# Tuning a minibinder against a bacterial DUF523 protein

The starting design was a 73-residue minibinder that rested two helices against a bacterial DUF523 domain-containing protein, at a site made mostly of loops. All structures and binding outcomes here were predicted by computer, and none was measured in an experiment.

Target sequence: MDKILVSACLMGHCVRYDGGHQKLLSQTIDLWQKQQRLVVLCPEVAGGLLTPRPPAEIQSATGQVMDIEGNDVSDAFNRGAQMALSICQQHQIRYALLKESSPSCGGKFIYNGEFSGSKIPGSGITAKLLKQHGVRVYGEQDLNDLIKMVNQN

Starting binder sequence: SRAEFNSLLRKIKRDIGLIAKFSAKYIDTLRKIEEQGGTPALLDEAAKLEDQLEDLHKYKNWHVQKAIRVAQQ

This is the structural model for those sequences.
Amino acid sequence: MDKILVSACLMGHCVRYDGGHQKLLSQTIDLWQKQQRLVVLCPEVAGGLLTPRPPAEIQSATGQVMDIEGNDVSDAFNRGAQMALSICQQHQIRYALLKESSPSCGGKFIYNGEFSGSKIPGSGITAKLLKQHGVRVYGEQDLNDLIKMVNQN
Amino acid sequence: SRAEFNSLLRKIKRDIGLIAKFSAKYIDTLRKIEEQGGTPALLDEAAKLEDQLEDLHKYKNWHVQKAIRVAQQ
């Protein structure tokens, strides 16, 4: 049975930058957890960042990840992404359910780097790395598509 | 430092300016919903503006709290 990588905040872990979570309410996610198919990770925390922490955005011009205080946190984001990839390779994970719009985990959208609340098309550091290595990345808005794909295979 | 504190004040002013701008857009979107009904496009716009305003308030609060900490040094 396929294992699925899941962002920790979507499982109710309080690891978001503001100390919150975005727990998904889904009977299928509960079933997959009971089946021990979920591999849970917060790449930002795994990369060494604290909770809570300053919000961070990817800088469009440079690709650097900068926090709202002006610190370059790219190394922590890259370490977390490499850990996520290593886990996916170790467990032969083909699917990831990642928090949309996160600078690490966003699959379709990221913030624009100006700390203005504006989102643009793009991928977070972890999501981009996983896609480049053949992992299919789904956001919470695409959960039903993920369920269909996992159930087909 | 005083320079750090003044930088944070400028960031707070910027955040407040953006909050005012997008609050005005949110009010305008609500007016359109009142006049035209809640089409999917207008409801989506309102939801995006609400989400954006929530982010901006968090950023302003971060800068305010940091400024308080800097002022106490």

Helix 2 supplied most of the contacts. Its Q52 lay against the target loop S116 to S118, and its D55 hydrogen-bonded to target Y111. Binder D51 and K58 formed salt bridges with target K119 and D18, respectively. Farther along, binder Y59, W62, H63 and K66 covered a patch around target P55, I68 and E69. From helix 1, R14 reached the backbone of target E114, while L18 joined binder L56 against target S116. This design served as the first lead.

## Step 1: Q52H

When Q52H was introduced into the binder, predicted binding weakened sharply. The glutamine had hydrogen-bonded to target S118 and the backbone of S116 while resting on G117. With histidine, the binder could not be placed reliably. A rigid ring may fit this loop less well than a flexible amide. The starting design remained the lead.

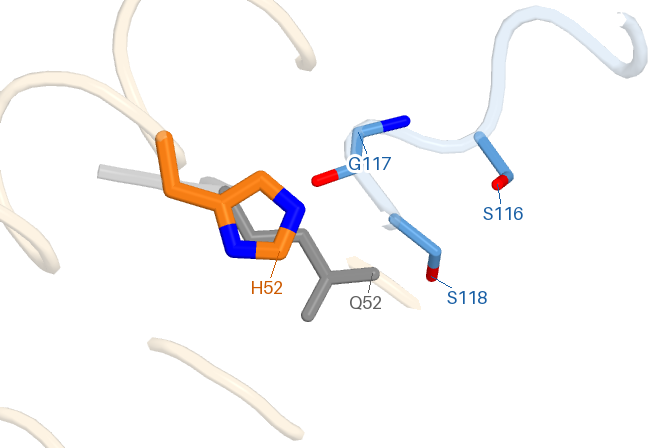
Q52H beside target S116, G117 and S118, with the old side chain in gray, the new one in orange and target residues in blue. Each close-up shows one of several predicted models, with close polar atoms joined by dashes; the description keeps to bonds found in a majority of the models.

## Step 2: D55L, W62V and H63V

This variant combined D55L, W62V and H63V, and the computed verdict was strongly destabilizing for binding. Binder D55 had bonded to target Y111, W62 had spread across target R53, P54, P55, I68 and E69, and H63 had leaned on target I68. No dependable complex emerged. Two short valines may have left too much surface uncovered, but no single swap could be blamed. The set was dropped.

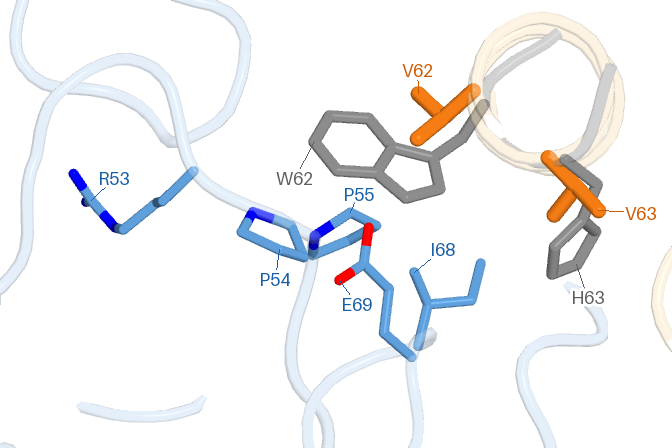
W62V and H63V, laid onto the earlier pose, near target R53, P54, P55, I68 and E69.

## Step 3: Q52E

The Q52E mutant looked like a long step backward in the prediction. The glutamine's hold on target S116 to S118 gave way to an uncertain placement of the whole binder. Glutamate has nearly the same shape, but it is charged and cannot donate a hydrogen bond, which suggested that a neutral amide suited this loop. Q52 stayed.

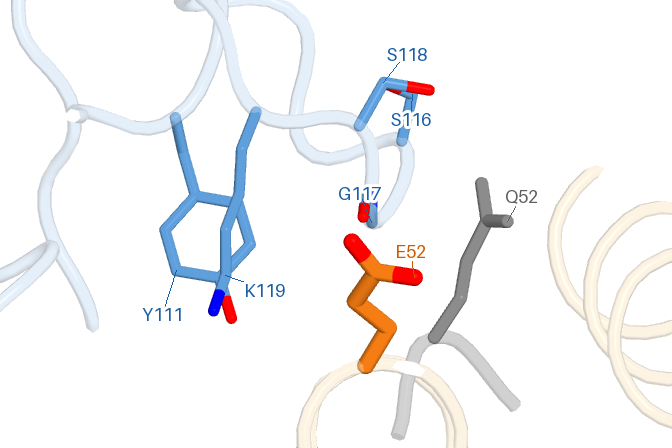
Q52E with target Y111 and S116 through K119.

## Step 4: W62M

On this prediction, W62M left binding about the same. Tryptophan had covered target R53 to P55, I68 and E69, with a hydrogen bond to E69, whereas methionine kept only the packing against P55. A flexible hydrophobic chain on that proline was apparently enough. With no gain, the lead kept W62.

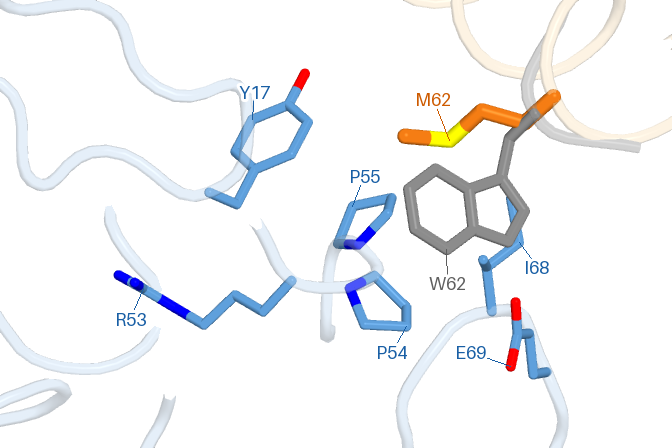
W62M among target Y17, R53, P54, P55, I68 and E69.

## Step 5: D55L

With D55L on the binder, predicted affinity increased relative to the current lead. Aspartate had both hydrogen-bonded to target Y111 and packed against it, and leucine kept just the packing. Burying a charge costs favorable contacts with water, so a nonpolar side chain may have been easier to accommodate in these surroundings. D55L was carried forward.

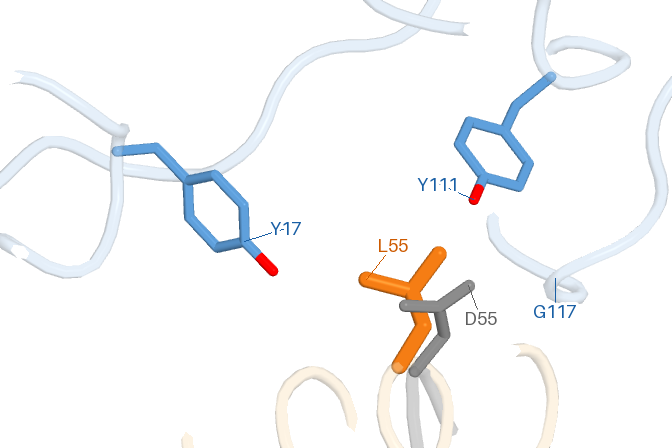
D55L near target Y17, Y111 and G117.

## Step 6: Q52D

Once Q52D was introduced, modelled binding weakened. In the current lead, glutamine bonded to target S118 and the backbones of S116 and G117. Aspartate instead made a hydrogen bond to target Y111 and a salt bridge to K119, while binder F22 settled onto target G117. These gains evidently did not repay the lost loop contacts, and Q52 was retained.

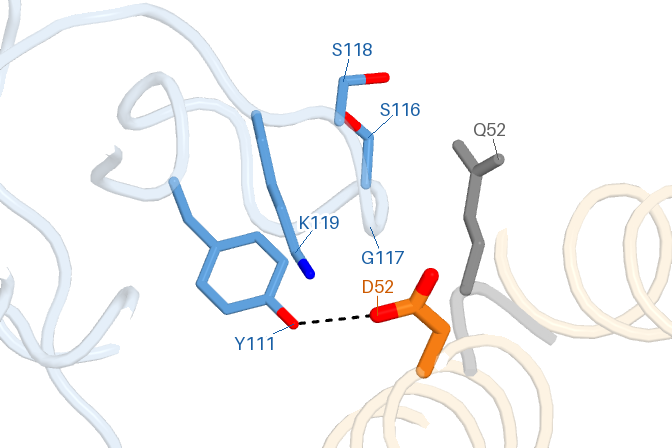
Q52D alongside target Y111 and S116 through K119.

## Step 7: K58Y, Y59S and W62Q

For K58Y, Y59S and W62Q together, the predicted verdict was heavily destabilizing. Binder K58 had paired with target D18, Y59 had packed against target P55, I68 and F115 and bonded to E57, and W62 had covered the neighboring patch. The variant had no trustworthy bound arrangement. Trading two aromatic rings for smaller polar groups was a plausible cause, though the effects could not be separated. None of the swaps was kept.

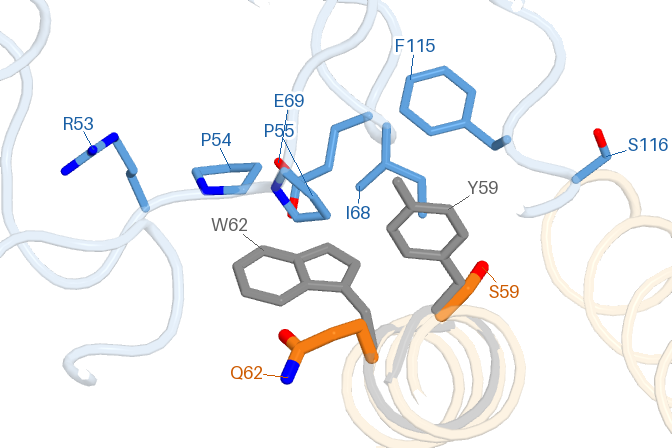
W62Q and Y59S, laid onto the earlier pose, near target P54, P55, I68, E69 and F115.

## Step 8: L18A

Frankly, the L18A mutant looked like a major setback for predicted binding. Leucine had rested on target S116, but alanine made no lasting contact, and new packing between binder K58 and target Y17 did not compensate. Helix 1 probably needed a side chain long enough to reach the loop, so L18 stayed.

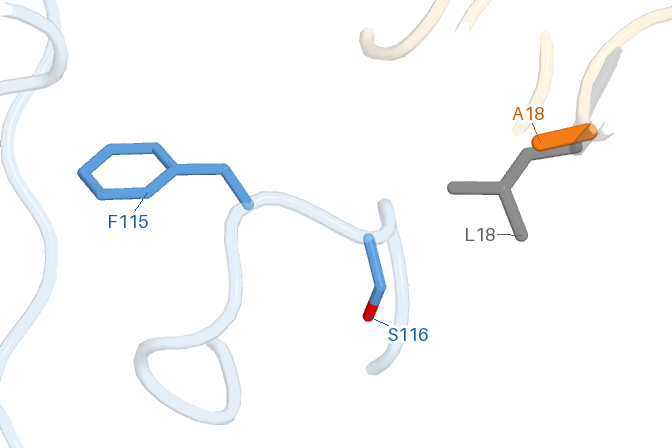
L18A opposite target F115 and S116.

## Step 9: H63F

By this prediction, H63F made binding much weaker. Both rings packed against target I68. Elsewhere, binder Q52 lost its bond to the target S116 backbone and W62 lost contact with target R53, although R14 gained a salt bridge to target E114. The larger, nonpolar ring may have nudged the helix, but its own contacts did not explain so large a loss. The lead was unchanged.

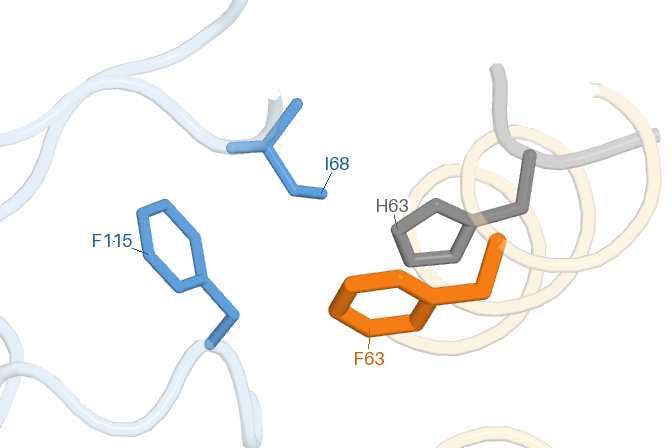
H63F beside target I68 and F115.

## Step 10: K58N

With K58N on the binder, computed affinity decreased relative to the current lead. A salt bridge to target D18 was replaced by a hydrogen bond to target Y17. Binder Y59 gained packing on target E57 and binder R69 paired with target E69, while Q52 lost its bonds to target S116 and S118. With so many shifts, the cause was unclear. The swap was set aside.

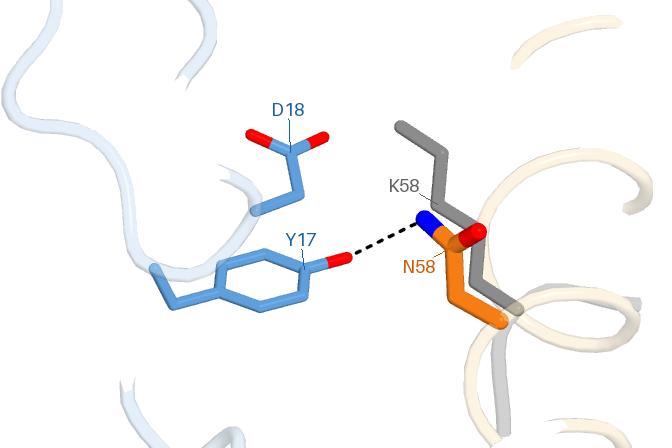
K58N next to target Y17 and D18.

## Step 11: K48S

When K48S was introduced, predicted binding improved. Lysine had made no stable contact, whereas serine hydrogen-bonded to target K119. Removing a positive charge near that lysine may also have helped. Binder F22 and L56 both gained packing on target G117. Meanwhile, Q52 lost its own packing there and its bonds to target S116 and S118, so those particular contacts appeared dispensable. K48S joined D55L in the current lead.

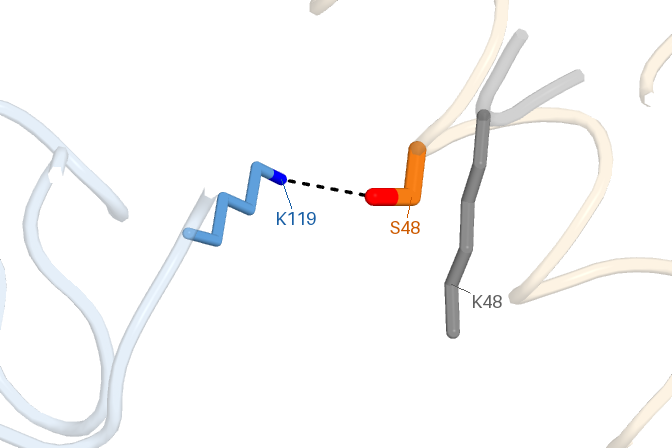
K48S with target K119.

## Step 12: L55G

The change here was L55G, and its computed effect was severely destabilizing for binding. Leucine had packed against target Y17 and Y111. Glycine only grazed target Y17 and D18, and the binder sat in a different pose. Removing the side chain probably took away support for the tyrosines and may have loosened the helix. The lead kept L55.

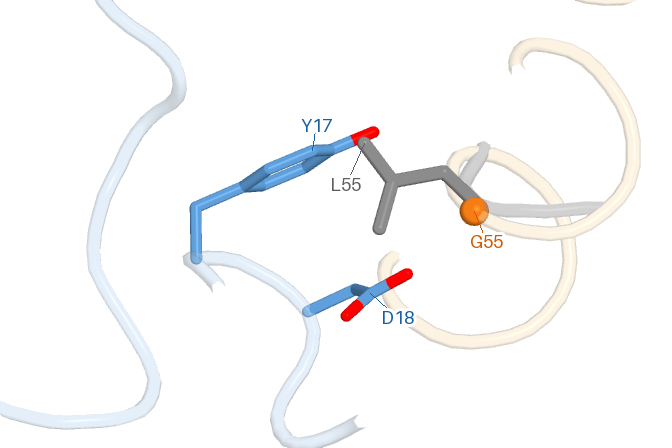
L55G near target Y17 and D18, with the old binder laid onto the new pose.

## Step 13: W62K

As modelled, the W62K mutant looked like a big step backward. Tryptophan's broad contact around target P55 was replaced by no reliable docking at all. Since methionine had been tolerated, losing the ring was unlikely to be the whole reason. A positive charge may have sat poorly against the target's prolines and near its R53. W62 was retained.

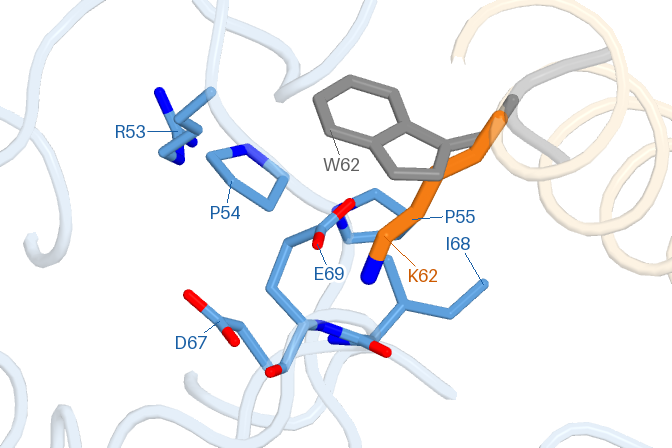
W62K, laid onto the earlier pose, near target R53 to P55 and D67 to E69.

## Step 14: L18H, E54R and L55D

On this prediction, L18H, E54R and L55D together made binding little different. Histidine rested on target S116 as leucine had. Binder E54 had only brushed target Q22, and its replacement came near the like charge of target R16. Aspartate at binder position 55 kept leucine's packing on target Y17 and Y111, adding hydrogen bonds to both and a salt bridge to R16.

Elsewhere, binder D51 paired with target K99 but approached the negative E140, and binder R14 lost its bonds to the target E114 and F115 backbones. Gains and losses may have cancelled, and the current lead stood.

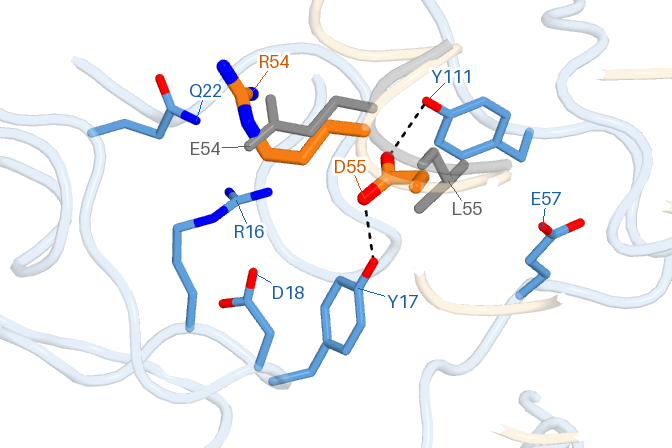
L55D and E54R among target R16, Y17, D18, Q22 and Y111.

## Step 15: E54R, L55D and K58G

With E54R, L55D and K58G on the binder, predicted affinity increased relative to the current lead. Where glutamate had skimmed target Q22, arginine packed against both Q22 and R16, despite the latter's like charge. Binder D55 again added bonds to target R16, Y17 and Y111 to the packing leucine had provided. Binder D51 bonded to target Q22 and K99, though it lay near E140.

Glycine gave up the lysine's salt bridge to target D18 and most of its contact with Y17, but also removed a positive charge near target R16. That may have eased the arrival of binder R54. However, this variant also differed from step 14 in keeping L18, so K58G could not take the credit alone. All three swaps were carried forward.

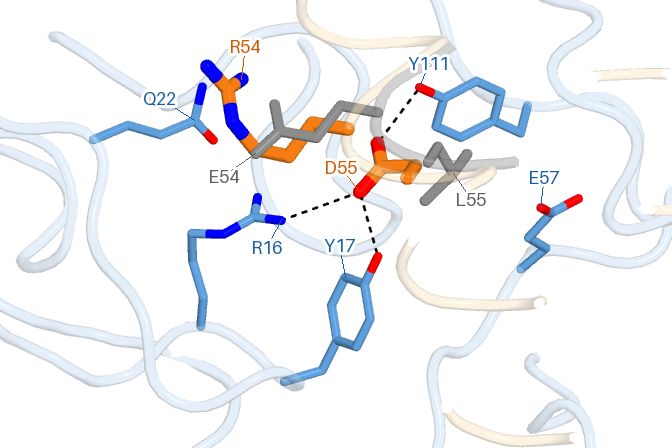
L55D and E54R with target R16, Y17, Q22, E57 and Y111.

## Step 16: D44A

After D44A was introduced, expected binding stayed about the same. Aspartate had only a glancing contact with target Q141, and alanine had none that persisted. Binder R54 no longer sat close to the charge of target R16, with no evident benefit. Position 44 seemed peripheral, and the swap was not adopted.

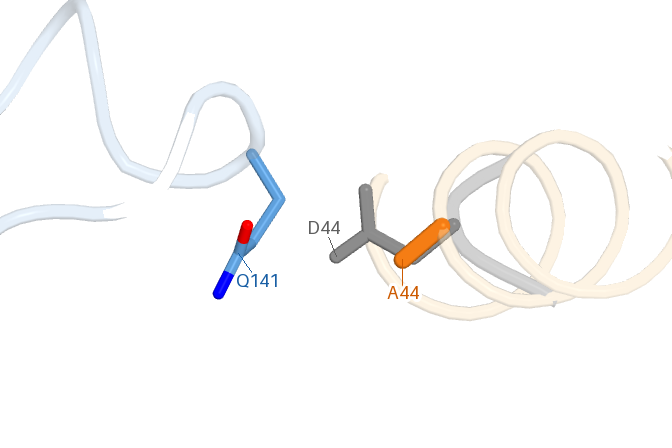
D44A near target Q141.

## Step 17: L56N

For the L56N variant, the predicted verdict was destabilizing for binding. Leucine had packed against target S116 and G117, while asparagine merely brushed F115 to G117. New contacts from binder R14 to target S116, and from binder D51 to target Y111 and K119, did not make up the difference. This loop seemed to prefer nonpolar support here, so L56 stayed.

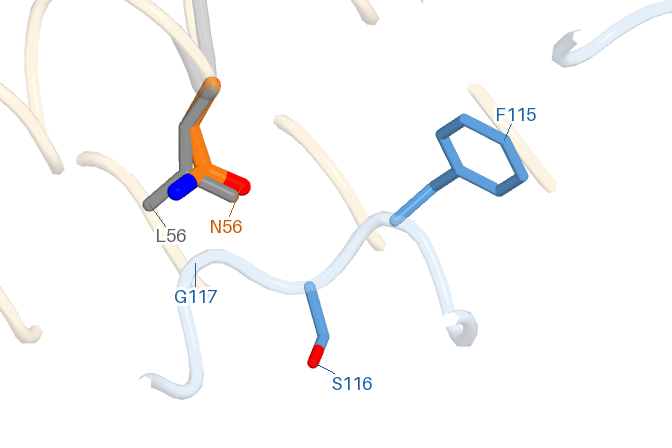
L56N beside target F115, S116 and G117.

## The resulting design

The best design overall came from step 15. Its predicted binding was far better than the start's, and its interface was modelled with confidence. Because position 55 had returned to aspartate, its net changes were K48S, E54R and K58G.

Final binder sequence: SRAEFNSLLRKIKRDIGLIAKFSAKYIDTLRKIEEQGGTPALLDEAASLEDQLRDLHGYKNWHVQKAIRVAQQ

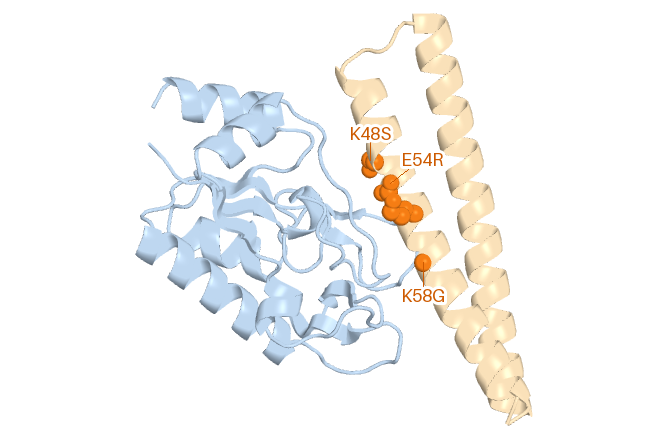
The whole final complex, with the target in pale blue, the binder in pale orange and side chains that differ from the start as orange spheres.

## What this target wanted from a binder

Along target S116 to K119, the predictions favored glutamine at binder position 52, leucines at 18 and 56, and a small hydrogen-bonding serine at 48. Around target P55 and I68, they favored keeping binder Y59 and H63, with tryptophan or methionine at 62, although Y59 was never varied alone.

Against target Y17 and Y111, binder position 55 needed a side chain that could pack, and the preferred chemistry appeared to depend on its neighbors. Leucine beat aspartate in the starting background, while aspartate paired with target R16 in the best design, alongside binder R54 and G58.

The predictions disfavored acids or histidine at binder position 52, alanine at 18, glycine at 55, asparagine at 56 or 58, lysine at 62 and phenylalanine at 63. They also counted against both combinations that replaced two of the rings at 59, 62 and 63 with smaller side chains.